A tryptophan in a loop near the N terminus is the landmark of this site on the Activator of Hsp90 ATPase homologue 1/2-like C-terminal domain-containing protein from Chitinophagaceae. Beside it lie a helical face and a C-terminal loop rich in hydrophobic residues.

The target sequence is: MNNHFDWSRFVVRINIDAPAQKLYSSWATSEGMETWFLRLCEYTTKGGKLLAHPDSASKGDRYKFLWHGWPDETVEFGEIMEANGTDMFKFSFGKAGHCTVRILPSGKEQIVELEQDSIPTDEEGKALFHIGCKTGWTFYLANLKSMMEGEIDLRNRDVSLQNMLNS

The starting 69-residue minibinder is: MLELVRIGMPSYEFNGVKIQTYFYRNDDNTVSMVLVIRRGDLKISVFDQDPIPAEEVRDVLDLYKKRRR

Predicted complex (target, then binder):
Amino acid sequence: MNNHFDWSRFVVRINIDAPAQKLYSSWATSEGMETWFLRLCEYTTKGGKLLAHPDSASKGDRYKFLWHGWPDETVEFGEIMEANGTDMFKFSFGKAGHCTVRILPSGKEQIVELEQDSIPTDEEGKALFHIGCKTGWTFYLANLKSMMEGEIDLRNRDVSLQNMLNS
Amino acid sequence: MLELVRIGMPSYEFNGVKIQTYFYRNDDNTVSMVLVIRRGDLKISVFDQDPIPAEEVRDVLDLYKKRRR
């Protein structure tokens, strides 16, 4: 048996002192996503109905993501693949594969775990979607912790700046 | 002995927060990505859970650096 490195997936984890339901909503609602991750998050039912900001997305809903620090041309569309309402939220992530978020109890805290899988394993996939996405998720999970524990937003919002962690 | 390998900006600061991302070589010949955030006396380090074998990482990091905006 050899110890082959799996370029098709990675896991990032962070401990956060916040209620599990608040952490779940930080992913599953558009208002939640916009507090720490996205400039714009739209969740829409398959029938085309835009969810209200506090409403939780369900399996089969679709999304539109825009990020601070990026112009509107940098946009991601996709689908919510699983959403159990409490501690697991999975979504498609374009060419980069799939993201599964889990919220795991750990004493008085929660562990927020993001697994990205189905990452292309060619040279571009390794550099942009494995390393690039792992770097990005590490930053954004740190921002989730910062927002939940201290309300300090780490995101750069100035599109004219280059080589920023969220750009 | 850990070997520091930097990727992206060495550091930058806004709102009293300093942020730096870099790669460390672990004793088992893997490389871990580490995000270090500092705010006053507080230091938070975030380590990834899937360190990359050092022999696989150099060319990938070089390509990542070239393609990063």

All structures and binding effects here are computed, not measured. Each step mutates the current lead, the best design so far, and is compared with it.

## Step 1: Ile19

Valine goes in place of the binder's Ile19, a strand residue touching the target's Leu154 and Leu165. Predicted binding is improved, and this becomes the current lead. Val19 keeps Leu165 and trades Leu154 for Phe139, so the shorter branched side chain may settle better among these hydrophobic residues.

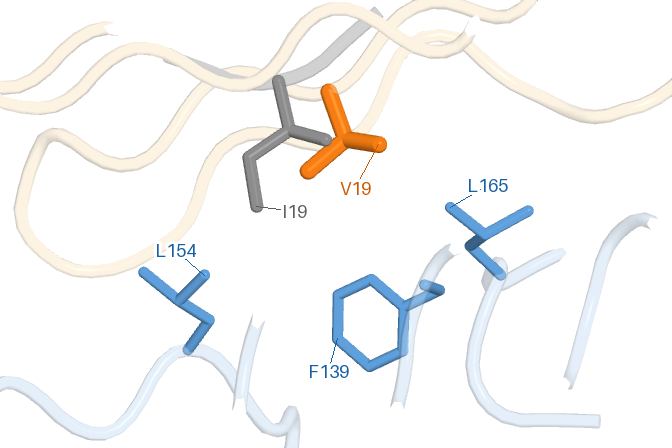
Valine in place of Ile19 near the target's Phe139, Leu154 and Leu165, with the old side chain gray, the new one orange and target residues blue. Dashes in these pictures mark polar contacts in a single prediction; the discussion ignores those that don't recur across predictions.

## Step 2: Tyr12 and Asp48

Lysine goes in place of the binder's Tyr12, and asparagine in place of Asp48. The tyrosine touches the target's Met164 and hydrogen-bonds to the Leu154 backbone, while the aspartate forms a salt bridge with Lys134. The pair scores below the current lead and is dropped. The variant cannot be placed reliably, and losing either the ring or the charge could be responsible.

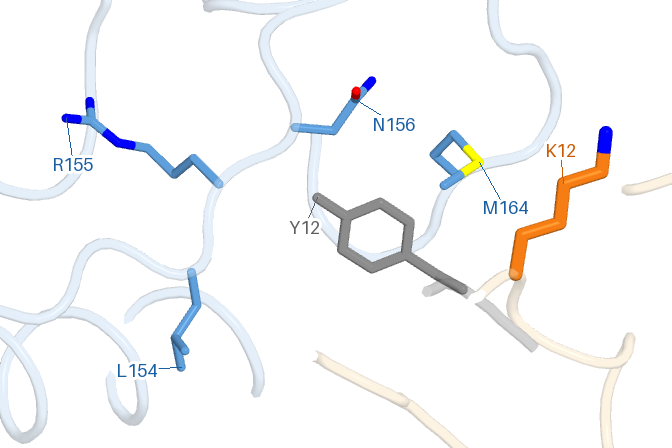
Lysine in place of Tyr12, with the target's Leu154, Arg155, Asn156 and Met164.

## Step 3: Asp48 and Glu56

Asparagine in place of Asp48, the partner of the target's Lys134, now comes with tyrosine in place of Glu56, which hydrogen-bonds to the target's Trp7. This variant is predicted to bind more weakly, and its position is uncertain. Both setbacks so far neutralize Asp48, suggesting that its charge matters, but neither isolates it.

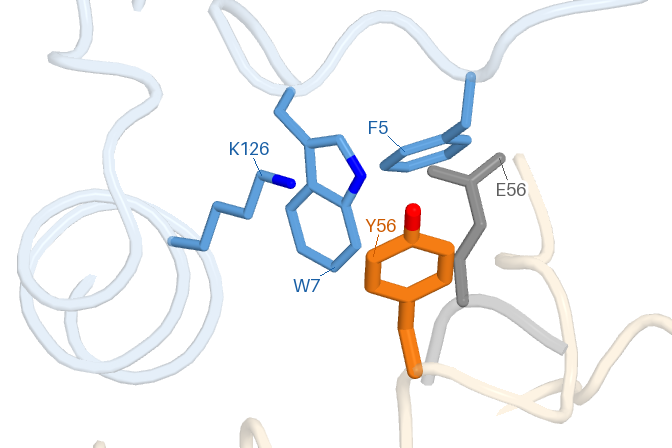
Tyrosine in place of Glu56, laid onto the earlier design's pose, near the target's Phe5, Trp7 and Lys126.

## Step 4: Arg39 and Leu61

The binder gets asparagine in place of Arg39, which touches the target's Ile152, and histidine in place of Leu61, which touches Ile131. Predicted binding is greatly reduced, with no dependable binding arrangement. Both new side chains may be poor partners for isoleucine, though their effects cannot be separated.

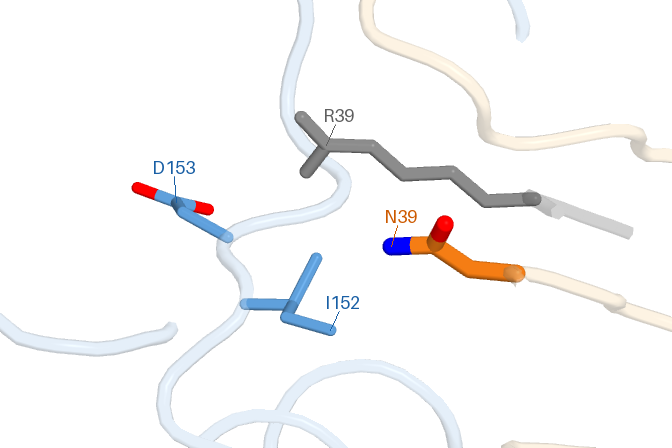
Asparagine in place of Arg39, beside the target's Ile152 and Asp153.

## Step 5: Ile37 and Gln49

Valine goes in place of Ile37, which meets the target's Leu154, and phenylalanine in place of Gln49, which meets its Val11. The modelled interface deteriorates. Val37 only grazes Ala142 and Leu154, and Phe49 just brushes Arg13, so looser packing at either position could explain it.

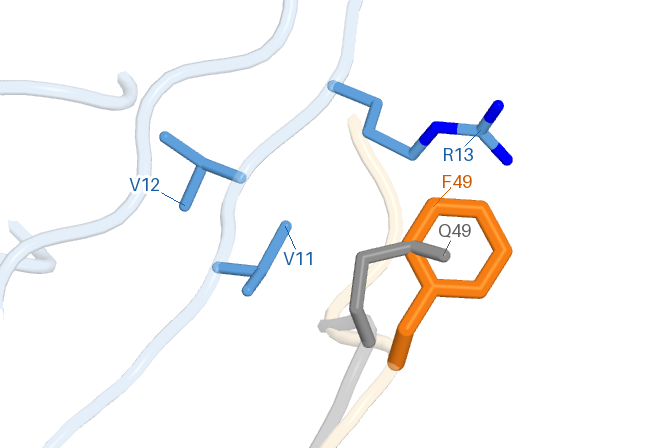
Phenylalanine in place of Gln49, with the target's Val11, Val12 and Arg13.

## Step 6: Ile52

Next is valine in place of Ile52, a binder loop residue lying against the target's Phe5 and Trp7. Predicted binding is essentially unchanged, and the current lead stays. Valine reaches both rings, so the extra carbon seems dispensable.

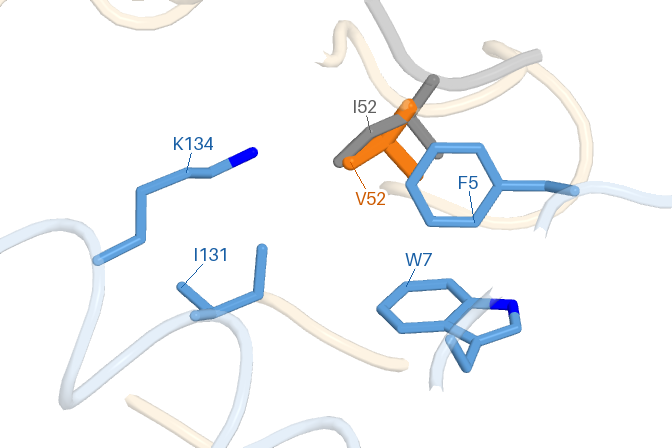
Valine in place of Ile52, with the target's Phe5, Trp7, Ile131 and Lys134.

## Step 7: Met9 and Leu35

Leucine goes in place of Met9, which touches the target's Thr135 and Leu165, and glutamine in place of Leu35, which touches Thr138, Phe139 and Leu165. The modelled interface improves greatly, and both mutations are carried forward.

Leu9 only skims Thr135. Gln35 still lies against Thr138 and Phe139, and adds hydrogen bonds to the backbone of Thr135 and Phe139. The binder's Arg39 gains a hydrogen bond to the Asp153 backbone and takes up the Leu154 contact that Ile37 loses. An amide that both packs and bonds is a plausible explanation, but neither mutation is tested alone.

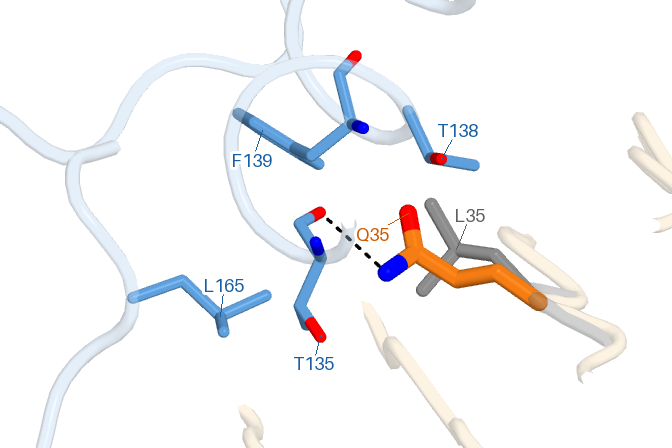
Glutamine in place of Leu35, among the target's Thr135, Thr138, Phe139 and Leu165.

## Step 8: Arg69

Asparagine goes in place of the binder's terminal Arg69, which touches the target's Trp70 and hydrogen-bonds to the backbone of Gly69, Val159 and Leu161. The variant scores about level with the current lead and is not kept. Asn69 makes no lasting contact, so those bonds from a probably mobile chain end seem to add little.

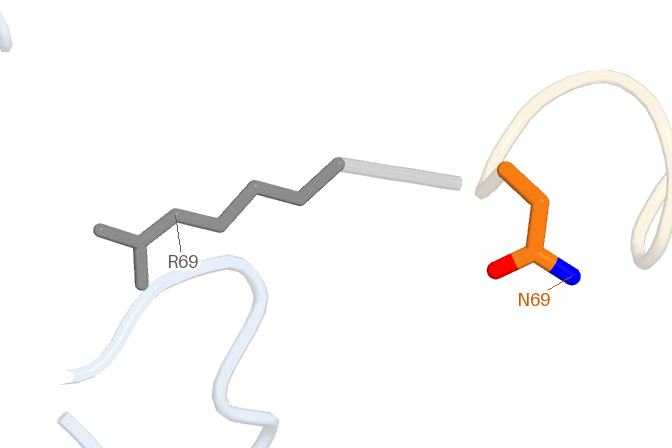
Asparagine in place of Arg69, with the old binder laid onto the new pose and no target residue close enough to draw.

## Step 9: Leu63

The binder helix takes tyrosine in place of Leu63, which rests on the target's Glu123 and Ala127. Predicted binding is reduced. Tyr63 adds Glu124 and the binder's Val60 gains Ile131, but two salt bridges disappear: Arg67 to the target's Glu124, and Asp50 to its Arg9. The larger ring may displace interactions worth more than it brings.

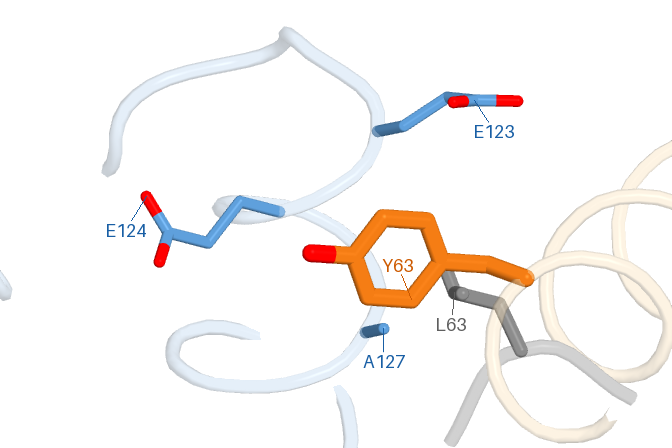
Tyrosine in place of Leu63, against the target's Glu123, Glu124 and Ala127.

## Step 10: Pro51

Valine goes in place of Pro51, a loop residue in marginal contact with the target's Phe5. The design scores far below the current lead and has no trustworthy placement. So faint a contact does not explain this; valine's branching close to the backbone might distort the loop.

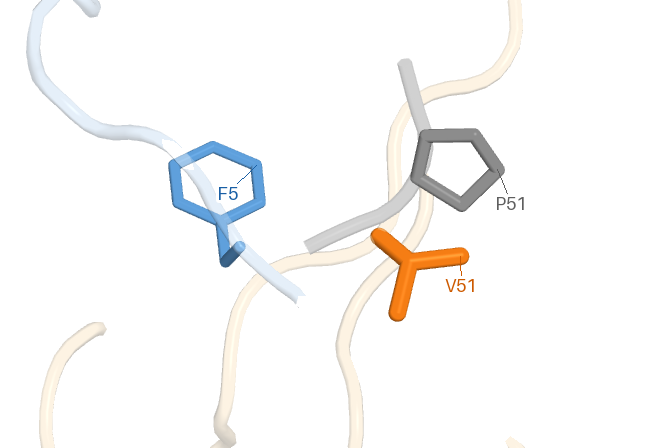
Valine in place of Pro51, near the target's Phe5.

## Step 11: Leu42

Here the mutation is valine in place of Leu42, a strand residue touching the target's Ile152. The variant is predicted to bind much more weakly. Val42 holds no consistent contact, probably because it is too short to reach.

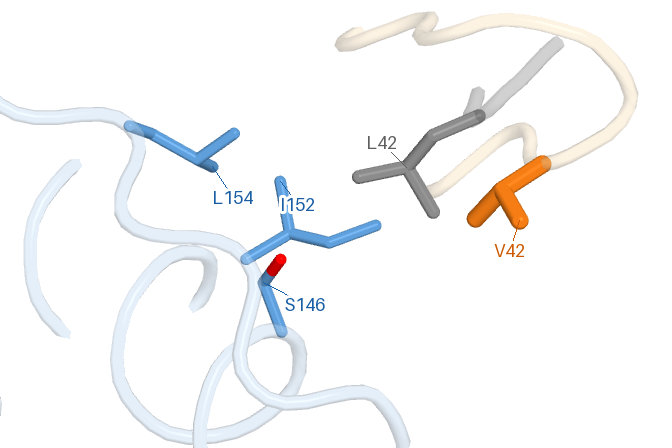
Valine in place of Leu42, with the target's Ser146, Ile152 and Leu154.

## Step 12: Arg39

Isoleucine goes in place of Arg39, which now lies along the target's Ile152 and Leu154 and bonds to the Asp153 backbone. The modelled interface deteriorates sharply. Ile39 retains only Ile152, while the binder's Tyr12, Phe14 and Val19 lose Leu165, Arg155 and Phe139, respectively. Arginine's long stem and polar tip appear to secure this target loop, which would also fit step 4.

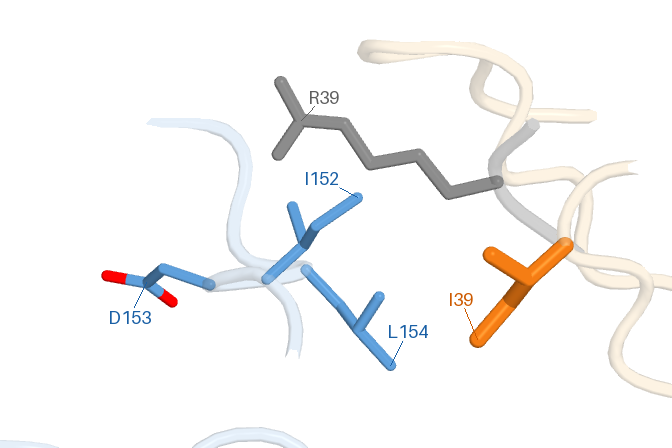
Isoleucine in place of Arg39, beside the target's Ile152, Asp153 and Leu154.

## Step 13: Ile37

This step puts leucine in place of Ile37, which now touches the target's Phe139 and Ala142. Predicted binding is steeply reduced, and the binder's location becomes uncertain. The two side chains are the same size, so shape, or isoleucine's preference for strands, probably matters.

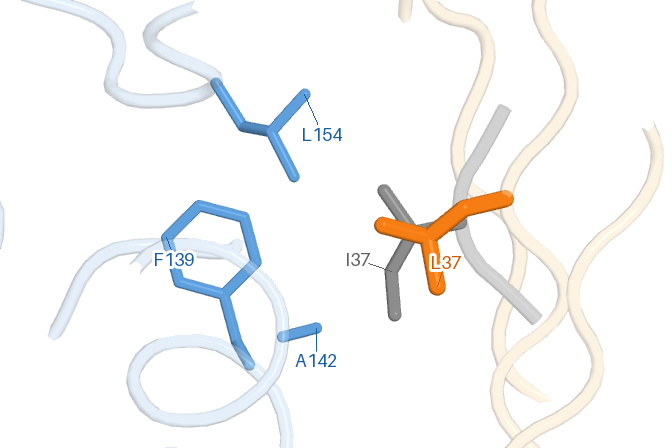
Leucine in place of Ile37, with the target's Phe139, Ala142 and Leu154.

## Step 14: Pro51

Arginine goes in place of Pro51, which only grazes the target's Phe5. The variant is predicted to bind more tightly and becomes the current lead. Arg51 hardly reaches Phe5 either, but its neighbor Asp50 gains a salt bridge with the target's Lys134, giving up one with Arg9 and a hydrogen bond to the Val11 backbone. The benefit may be indirect, with arginine permitting a loop shape that valine does not.

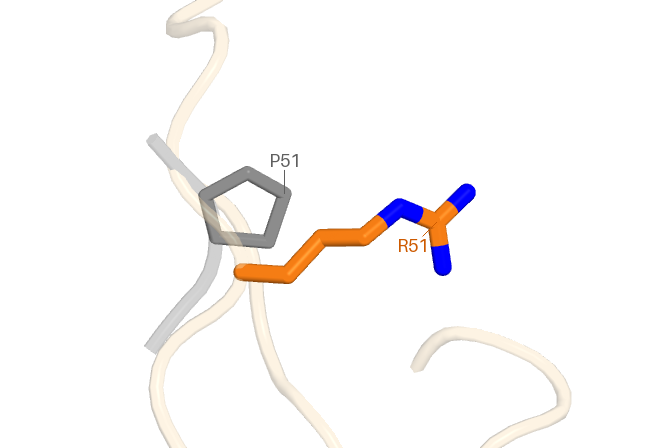
Arginine in place of Pro51, with no target residue close enough to draw.

## Step 15: Phe14

The binder gets serine in place of Phe14, whose ring contacts the target's Arg155, Asn156 and Met164. Predicted binding is about the same, so phenylalanine stays. Ser14 touches and hydrogen-bonds to Asn156, and the binder's Arg68 picks up Asn163, perhaps offsetting the lost ring.

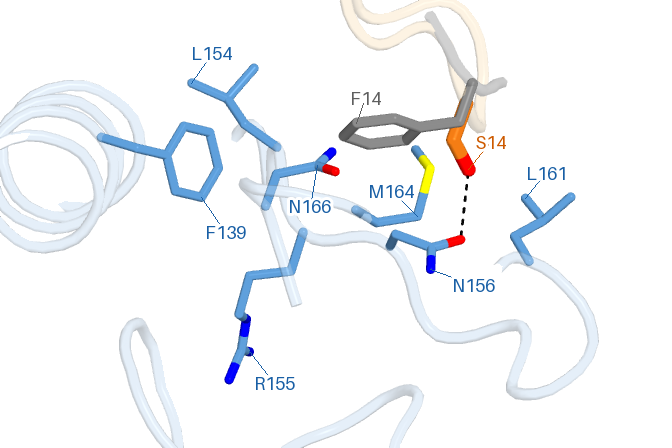
Serine in place of Phe14, with target residues including Arg155, Asn156 and Met164.

## Step 16: Tyr12 and Phe14

Lysine in place of Tyr12 is combined with serine in place of Phe14. The tyrosine now spans the target's Asn163, Met164 and Leu165 and bonds to the Asn163 backbone, while the phenylalanine meets Arg155, Asn156 and Met164. The pair scores far below the current lead.

Lys12 touches only Leu161, and Ser14 bonds to Asn156. The binder's Arg39 loses its bond to Asp153, and Ile44 loses the target's Lys145. Since serine alone is tolerated, lysine is the likely cause, although removing both rings may compound the loss.

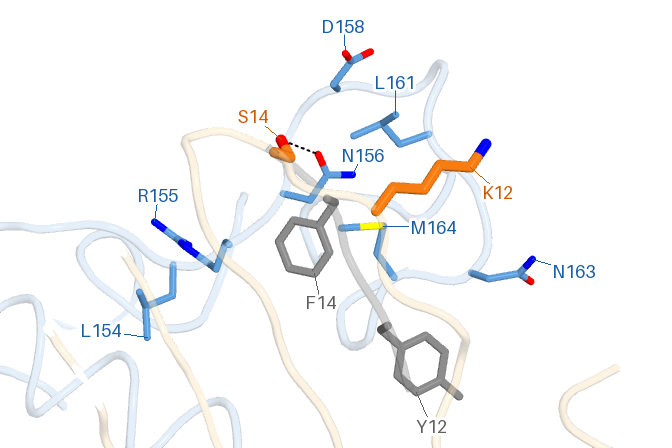
Lysine in place of Tyr12 and serine in place of Phe14, with target residues including Asn156, Leu161, Asn163 and Met164.

## Step 17: Ile37

Proline goes in place of Ile37, which at this point contacts the target's Phe139. The design is predicted to bind far more weakly and cannot be positioned with confidence. Proline lacks both isoleucine's shape and a backbone NH, so it may disrupt the strand carrying Gln35 and Arg39.

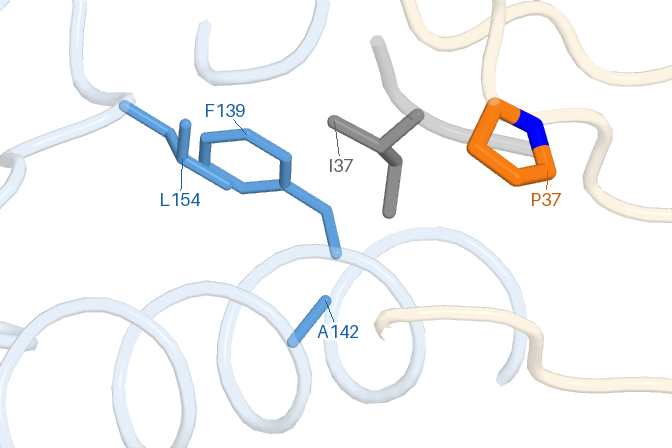
Proline in place of Ile37, near the target's Phe139, Ala142 and Leu154.

## Step 18: Arg68

Proline goes in place of Arg68, which sits at the end of the binder helix and brushes the target's Asn163. Predicted binding is effectively unchanged, and the mutation is not kept. Pro68 has no persistent contact, again suggesting that the binder's tip contributes little.

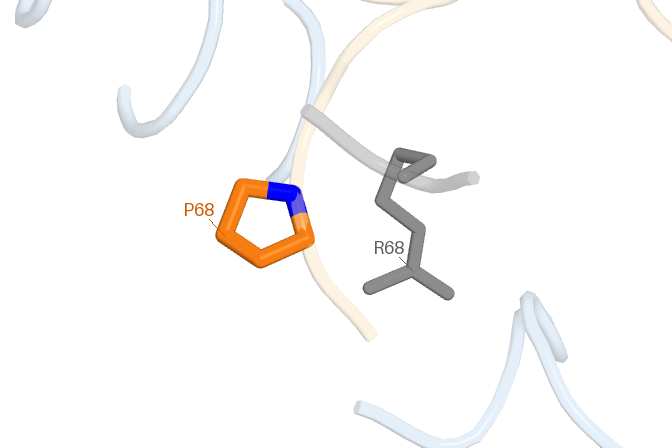
Proline in place of Arg68, with the old binder laid onto the new pose and no target residue close enough to draw.

## The resulting design

The best design comes from step 14 and carries Leu9, Val19, Gln35 and Arg51. It scores far above the start, with a confidently modelled interface.

Its sequence is: MLELVRIGLPSYEFNGVKVQTYFYRNDDNTVSMVQVIRRGDLKISVFDQDRIPAEEVRDVLDLYKKRRR

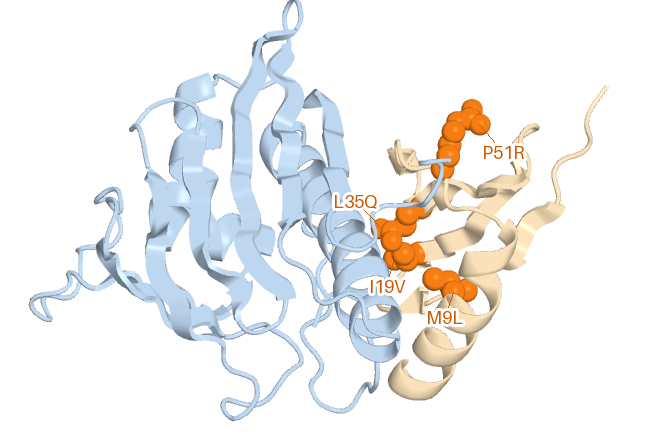
The whole final complex, with the target pale blue, the binder pale orange and side chains that differ from the start as orange spheres.

Around the target's Phe139, the predictions favor small, branched hydrophobic residues, with valine at binder position 19 and isoleucine at 37. They also favor Gln35, which bonds to the helix backbone, though it is only assessed together with Leu9. The target's C-terminal loop appears to want leucine's reach at 42, plus side chains that both pack and bond to backbone: Arg39 and Tyr12.

At the other end, the favored design sets Asp48 and Asp50 against the target's Lys134, with arginine next to them at 51. Isoleucine or valine at 52 covers Phe5 and Trp7, and Glu56 bonds to Trp7. The binder helix lays Val60, Leu61, Leu63 and Tyr64 over the patch around Ala127 and Ile131, while Arg67 pairs with Glu124.

The predictions argue against leucine or proline at 37, isoleucine at 39, valine at 42 or 51, tyrosine at 63 and probably lysine at 12. Positions 14, 68 and 69 look more forgiving.